Designing a nanobody against GrlR

The target is GrlR, a negative regulator of the type III secretion system in Enterobacterales.

Target sequence: MKNGLYAVNFRSNNQDYGSGIVSVNNDAVNGGDFGFYYQGKFSGNQIKLSVRQFNSNAQSVFGPLNNFHLILSISDEGNNGYLLEGHVAENASFRLQVTAKKVADLTC

Starting nanobody, numbered sequentially rather than by an antibody scheme: QLQLVESGGGLVQAGGSMRLSCAASGTIDNYEFGWHRQAPGKQRELVAKISGLSKLYDDSVKGRFTISRDNTKNTVYLQMNSLKVEDTAVYYCAADSVPDLDKEYWGQGTQVTVSS

The two are predicted to dock like this:
Amino acid sequence: MKNGLYAVNFRSNNQDYGSGIVSVNNDAVNGGDFGFYYQGKFSGNQIKLSVRQFNSNAQSVFGPLNNFHLILSISDEGNNGYLLEGHVAENASFRLQVTAKKVADLTC
Amino acid sequence: QLQLVESGGGLVQAGGSMRLSCAASGTIDNYEFGWHRQAPGKQRELVAKISGLSKLYDDSVKGRFTISRDNTKNTVYLQMNSLKVEDTAVYYCAADSVPDLDKEYWGQGTQVTVSS
Repeated sequence: MKNGLYAVNFRSNNQDYGSGIVSVNNDAVNGGDFGFYYQGKFSGNQIKLSVRQFNSNAQSVFGPLNNFHLILSISDEGNNGYLLEGHVAENASFRLQVTAKKVADLTC
Repeated sequence: QLQLVESGGGLVQAGGSMRLSCAASGTIDNYEFGWHRQAPGKQRELVAKISGLSKLYDDSVKGRFTISRDNTKNTVYLQMNSLKVEDTAVYYCAADSVPDLDKEYWGQGTQVTVSS
């Protein structure tokens, strides 16, 4: 995945969730929303993304999970766009897709 | 320009259920959504929000209300269960553009009246 800031959209089992911003720097992914932060590093075309609650008033879109991991495989969609597909590591019946579109270069 | 139209409100008995819908005029990709409500003589308050991988509910509705969205139908929902008289309000759908953080859109509102 190329370095940059990305707008991301999450989908799960034909249910759609919110949108967010993530940074990608040398395969390291860092991002979050108002309730959870996400961190991981690509190994080839796969990432294990740690998702951790920082706002005790928020719940995950997958229910009352406060800490979990996403196992995602990335595809290059061209035009600075990527598709990630996979599942929640702790419950593989929760499948998701993530679309990512580069919106800016990193400042550093 | 995104237009939002709420529907599904009306009169319901306490303990009952109701589903609100918010239909958007276009794609809802890259938008965050929330439901707000305003009871007579009170300030508008956030009821439920969905953003990123997070949902948030006001404490008064936790376990009773569920926010969801369907991007293929460009629609956001609020499922309201175990309704109370205190839930009586005008309910508004609101959207914020994620890439354009200064873009906010509101629907006209739909009345929910819960009778005892």

All structures and binding effects described here were computed, not measured.

1. Relative to the starting design, D29->N in CDR1 did not appreciably alter the predicted association with the target. The aspartate had only grazed target N9, and the neutral amide grazed target N9 and S19. Next door, the backbone of binder N30 lost its hydrogen bonds to those same residues, with no evident net cost. The starting sequence remained the working design.

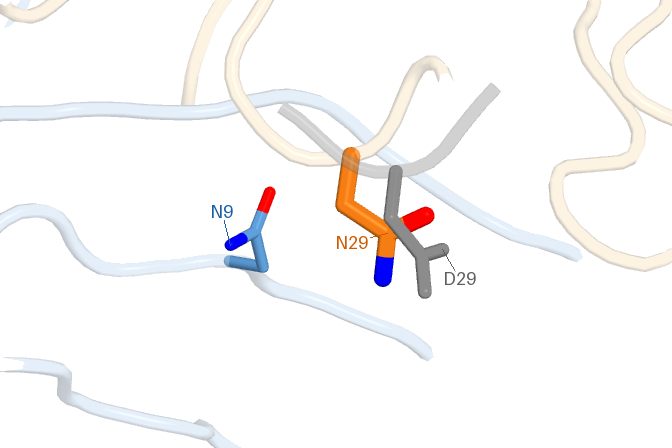
D29->N beside target N9, with the old side chain in gray, the new one in orange and target residues in blue. These views use one predicted model apiece and draw its polar contacts as dashes; only those that persist from model to model count as bonds in the text.

2. Following K49->V, S51->K, L53->W and Y57->H, all in CDR2, the target was predicted to be bound far worse than by the working design. Binder K49 and S51 had rested against target F34, binder Y57 against target Q59, and binder L53 among target F10, Y38, V51 and V61. The candidate could not be placed reliably on the target, so its new contacts were unknown. Tryptophan may have overfilled the leucine's hydrophobic pocket, but no single change could be blamed, and none was kept.

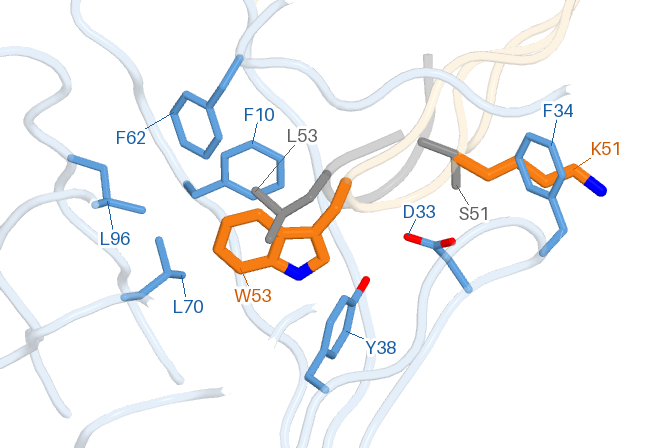
L53->W and S51->K, with target residues including F10, D33, F34 and Y38.

3. Against the working design, the K55->I variant in CDR2 won on predicted affinity. Both residues made a backbone hydrogen bond with the main chain of target Q59 and lay against target V61. With the partners unchanged, the likely explanation was chemical: a branched hydrocarbon suits a valine neighbor better than a flexible, charged lysine does. I55 was carried forward.

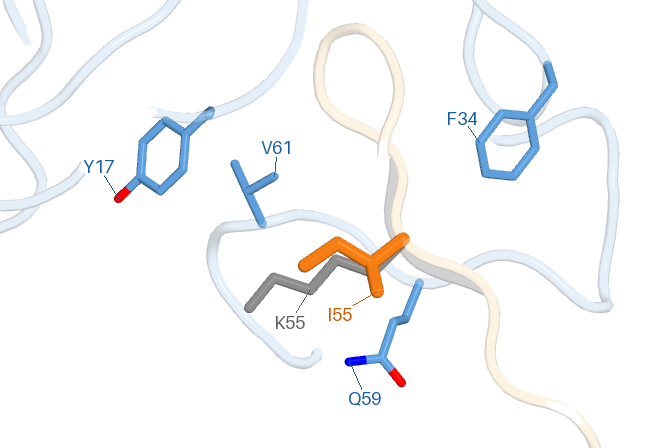
K55->I, with target Y17, F34, Q59 and V61.

4. The P99->T variant in CDR3 was a stronger predicted binder than the working design. Proline had lightly touched target A7 and I21, and threonine added an equally light touch on target V103. Elsewhere, binder D29 settled against target N9. These small differences did not clearly explain the gain, although removing the proline ring may have let the loop sit more comfortably. T99 joined the working design.

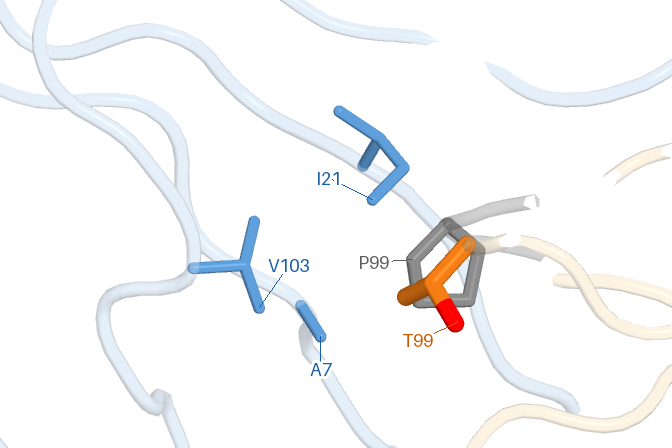
P99->T, with target A7, I21 and V103.

5. Once L53->G was made in CDR2, the binder was expected to hold the target far more loosely. Glycine preserved the backbone hydrogen bonds to target D33 and V61, but the leucine's packing against target F10, Y38, V51 and V61 disappeared. Binder R69 gained contact with target G18, while binder D29 drew away from target N9. The result suggested that backbone pairing was not enough and that this hydrophobic pocket needed filling. L53 stayed.

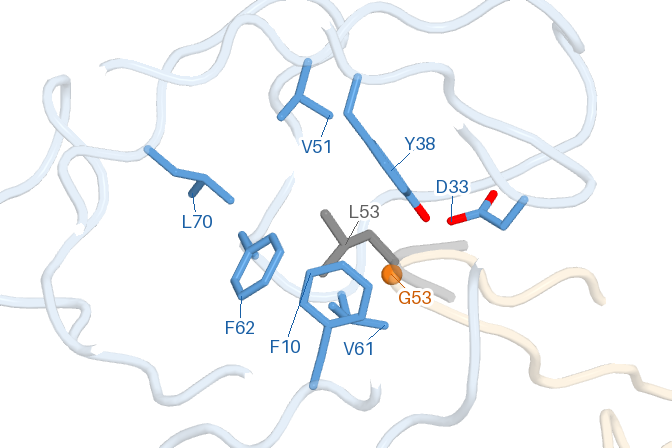
L53->G, with target residues including F10, Y38, V51 and V61.

6. The computed binding verdict on T99->W in CDR3 was that it worsened. Where threonine had only brushed target A7, I21 and V103, tryptophan pressed against the latter two. Closer hydrophobic contact was therefore no guarantee of a better design, perhaps because so large a ring was awkward for the loop to accommodate. T99 was retained.

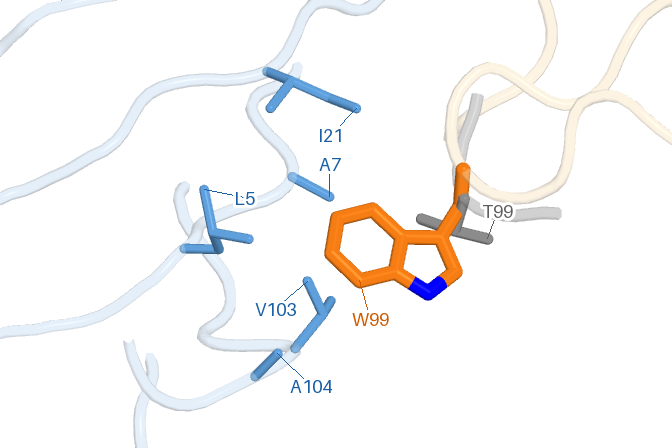
T99->W, with target L5, A7, I21, V103 and A104.

7. Relative to the working design, I28->N in CDR1, G52->Q and I55->L in CDR2, and T99->M in CDR3 greatly weakened the modelled association. Binder G52 had paired with the backbone of target G18 and S19. Glutamine gave up that pairing, pushed in beside target F10 and G20, and hydrogen-bonded to target G32, D33 and Y38. Binder N28 had no stable partner, L55 kept the isoleucine's contacts, and M99 leaned on target I21 and V103. Binder D29 and N30 also lost contacts with target N9. Bulk at position 52 was a plausible but unisolated cause, and the set was dropped.

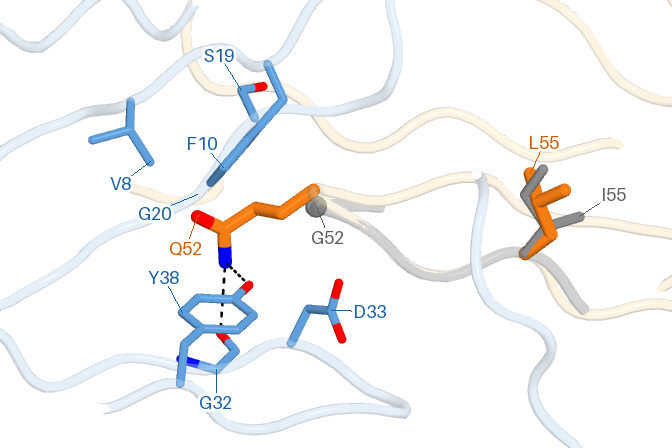
G52->Q and I55->L, with target residues including F10, S19, G32, D33 and Y38.

8. Following T99->I in CDR3, the target was predicted to be bound about as well as by the working design. Isoleucine skimmed target A7, I21 and V103 just as threonine had, and binder R69 gained contact with target G18. The threonine hydroxyl thus seemed dispensable, with either modest, beta-branched side chain serving. The working design kept T99.

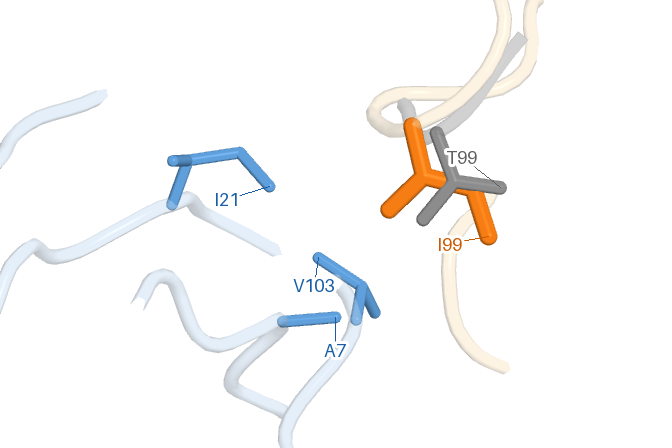
T99->I, with target A7, I21 and V103.

9. Against the working design, the candidate with N30->F in CDR1, S51->F and G52->N in CDR2, and T99->K in CDR3 lost heavily on predicted affinity. Binder position 30 traded hydrogen bonds with target N9 and S19 for packing against target A7 and I21. Binder N52 bonded to target G20 and Y38 in place of the backbone pairing with target G18 and S19. Binder F51 reached beyond target F34 to G20 and D33, while binder K99 found no lasting partner and binder L53 stopped packing against target V61. The larger residues may together have unseated the loops. None was retained.

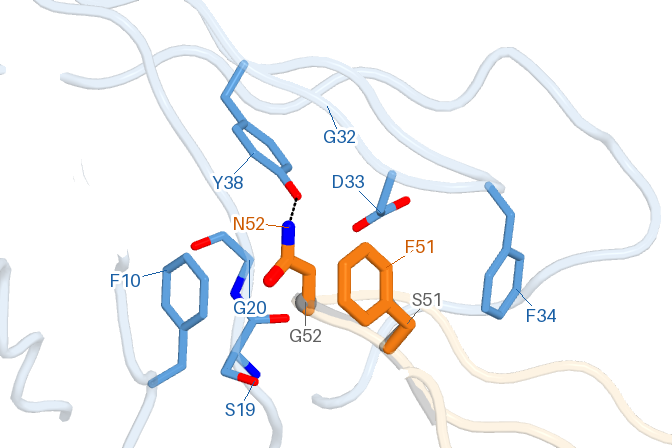
G52->N and S51->F, with target residues including F10, G20, D33, F34 and Y38.

10. The G52->S variant in CDR2 was essentially no different from the working design in predicted binding. Serine preserved the backbone pairing with target G18 and S19, fitted against target F10 and D33, and added a hydrogen bond to target Y38. There was apparently room for a small side chain, though the cost of removing water from its hydroxyl may have offset the new contacts. G52 remained.

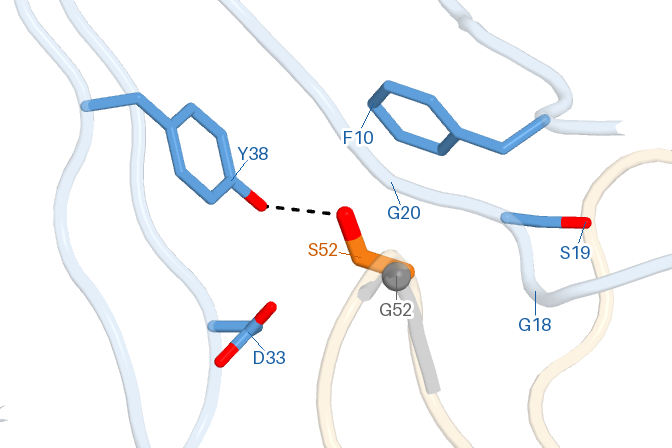
G52->S, with target F10, G18, S19, G20, D33 and Y38.

11. Once L101->P was made in CDR3, the binder was predicted to grip the target more tightly. Neither residue had a persistent contact with the target, so the contacts did not explain the result. Proline restricts the backbone and might have favored a useful loop shape. P101 was carried forward.

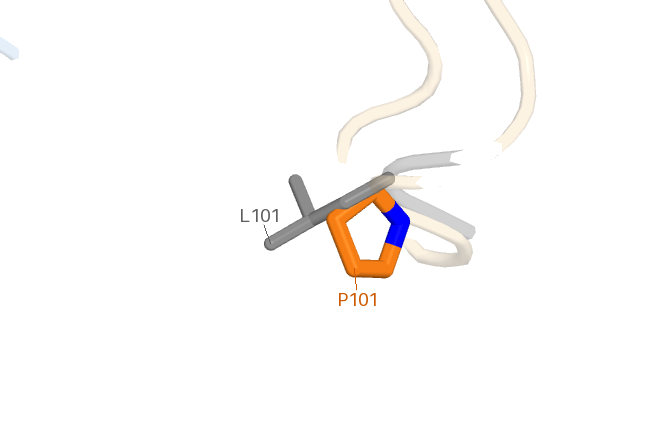
L101->P, with no target residue near enough to be drawn.

12. For S51->Y and I55->L in CDR2 with V98->L and T99->W in CDR3, the computed verdict was much worse binding. Binder Y51 kept the contact with target F34 and added target S19 and D33, while binder L55 matched the isoleucine's contacts. Binder L98 held target S19 and G20 but lost I21, and binder W99 lay firmly on target A7, I21 and V103. Binder N30 lost its backbone hydrogen bond to target N9. Tryptophan had been unfavorable alone and probably contributed, but the other effects could not be separated. The working design stood.

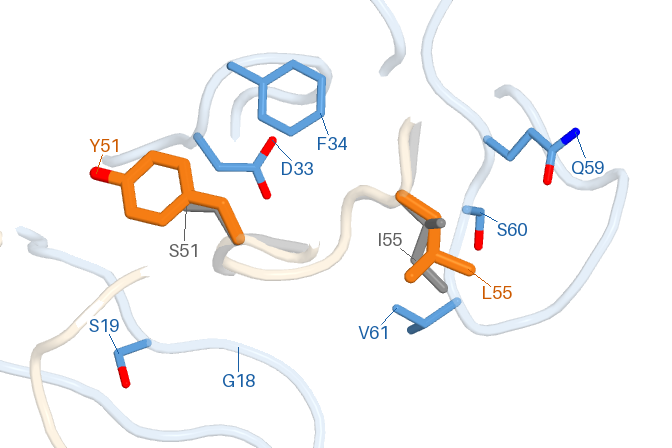
I55->L and S51->Y, with target residues including S19, D33, F34, Q59 and V61.

13. Relative to the working design, G52->A in CDR2 left the predicted association about the same. Like serine, alanine maintained the backbone pairing with target G18 and S19 and added contact with target F10 and D33. It did so without a hydrogen bond to target Y38, which suggested that small size mattered more than polarity here. Glycine was kept.

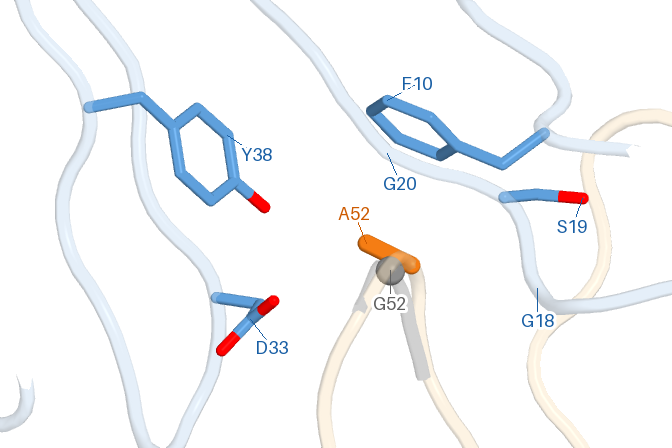
G52->A, with target F10, G18, S19, G20, D33 and Y38.

14. Following N30->D and F33->V in CDR1, S51->G in CDR2 and D96->L in CDR3, the target was expected to be bound better than by the working design. Binder N30 had hydrogen-bonded to target N9 and S19, whereas D30 bonded to target S19 and formed a salt bridge with target K101. The backbone of binder D29 now bonded to target N9 and S19, replacing its earlier packing. Binder G51 only grazed target F34, where the serine had rested, and binder E32 came against that ring. Binder positions 33 and 96 had no stable target contact before or after. Charge pairing offered an attractive explanation, but it was not tested alone. All four changes were adopted.

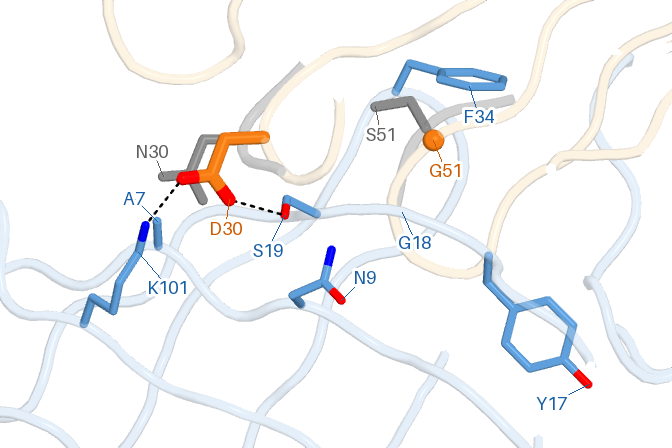
N30->D and S51->G, with target residues including N9, S19, F34 and K101.

15. Against the working design, the candidate with I50->L, G51->R and Y57->F in CDR2 and V98->S in CDR3 lost by a wide margin on predicted affinity. Binder L50 and F57 preserved the contacts with target Y17 and Q59, respectively. Binder R51 lay against target F34, while binder E32 lost that contact. Binder S98 replaced packing against target S19 with a hydrogen bond, binder D30 switched its bond from target S19 to N9, and binder D29 lost its backbone bond to target N9. The new side chains may have competed with existing partners, though none was isolated. The set was discarded.

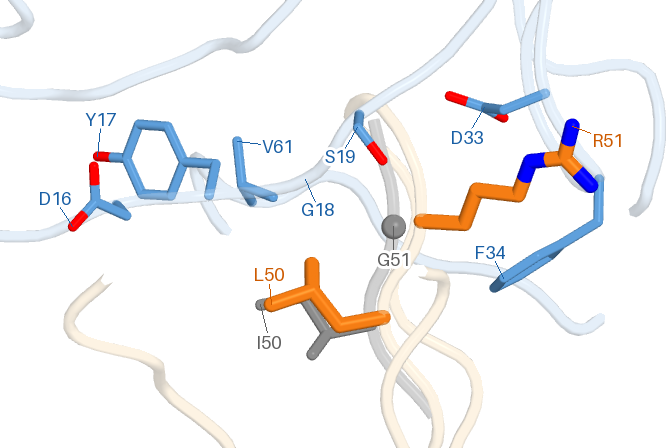
G51->R and I50->L, with target residues including Y17, S19, D33 and F34.

16. The V98->I variant in CDR3 was about equal to the working design in modelled binding. Valine by this stage packed only against target S19, and the longer isoleucine also reached target G20 and I21. The extra surface apparently added little, so V98 stayed.

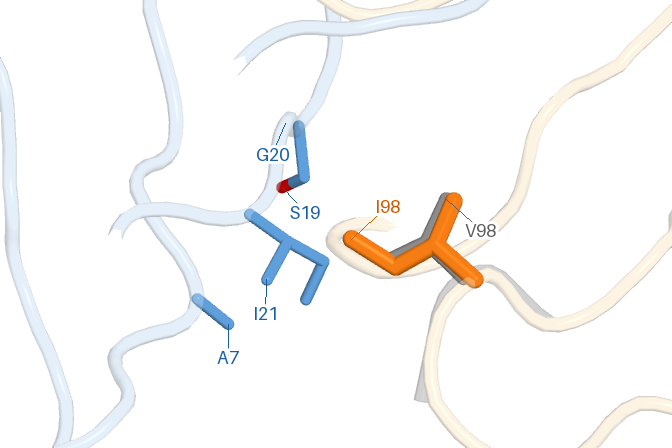
V98->I, with target A7, S19, G20 and I21.

17. Once G52->Y was made in CDR2, the binder was predicted to hold the target far more loosely. The ring wedged among target V8, F10, S19, G20, D33 and Y38, and glycine's backbone pairing with target S19 vanished. Binder D30 lost its hydrogen bond to target S19, and binder I50 and L56 no longer packed against target Y17 and N57, respectively. This single change supported the inference that bulk at position 52 pries the surrounding interface out of place. G52 was retained.

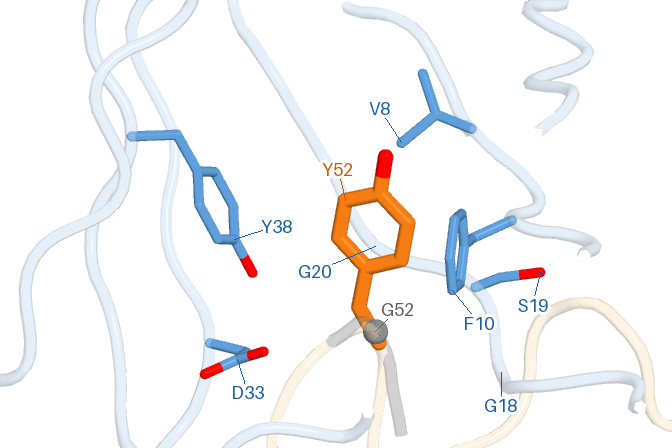
G52->Y, with target residues including V8, F10, S19, G20, D33 and Y38.

The best design overall was candidate 14, which carried N30->D, F33->V, S51->G, K55->I, D96->L, P99->T and L101->P. It was predicted to bind far better than the start, and its interface was modelled with confidence.

Final sequence: QLQLVESGGGLVQAGGSMRLSCAASGTIDDYEVGWHRQAPGKQRELVAKIGGLSILYDDSVKGRFTISRDNTKNTVYLQMNSLKVEDTAVYYCAALSVTDPDKEYWGQGTQVTVSS

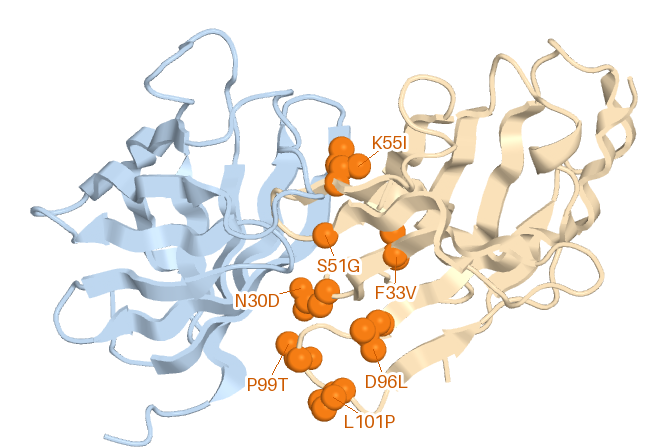
The final complex, with the target in pale blue, the binder in pale orange and the side chains that differ from the start as orange spheres.

The predictions favored an interface built around CDR2. Binder L53 filled the hydrophobic pocket of target F10, Y38, V51, V61 and F62, and nonpolar binder I55 lay against target V61. Binder position 52 paired with the target backbone at S19 and accepted glycine, alanine or serine. Binder S54 hydrogen-bonded to target D33, G35 and F36, binder E32, K49 and L56 surrounded target F34, and framework R69 and N71 met the target's D16 and Y17 segment, although none of these was varied alone.

Beyond that core, the predictions favored threonine or isoleucine at binder position 99, valine or isoleucine at 98, and proline at 101. Aspartate at binder position 30, facing target K101, was favored as part of a set with binder V33, G51 and L96. They argued against emptying the pocket around binder L53, putting a bulky residue at 52 or placing tryptophan at 99. Large residues at binder position 51 appeared only in poorly ranked combinations and also warranted caution. Overall, the modelled target preferred a filled pocket and intact backbone pairing to extra contact from larger side chains.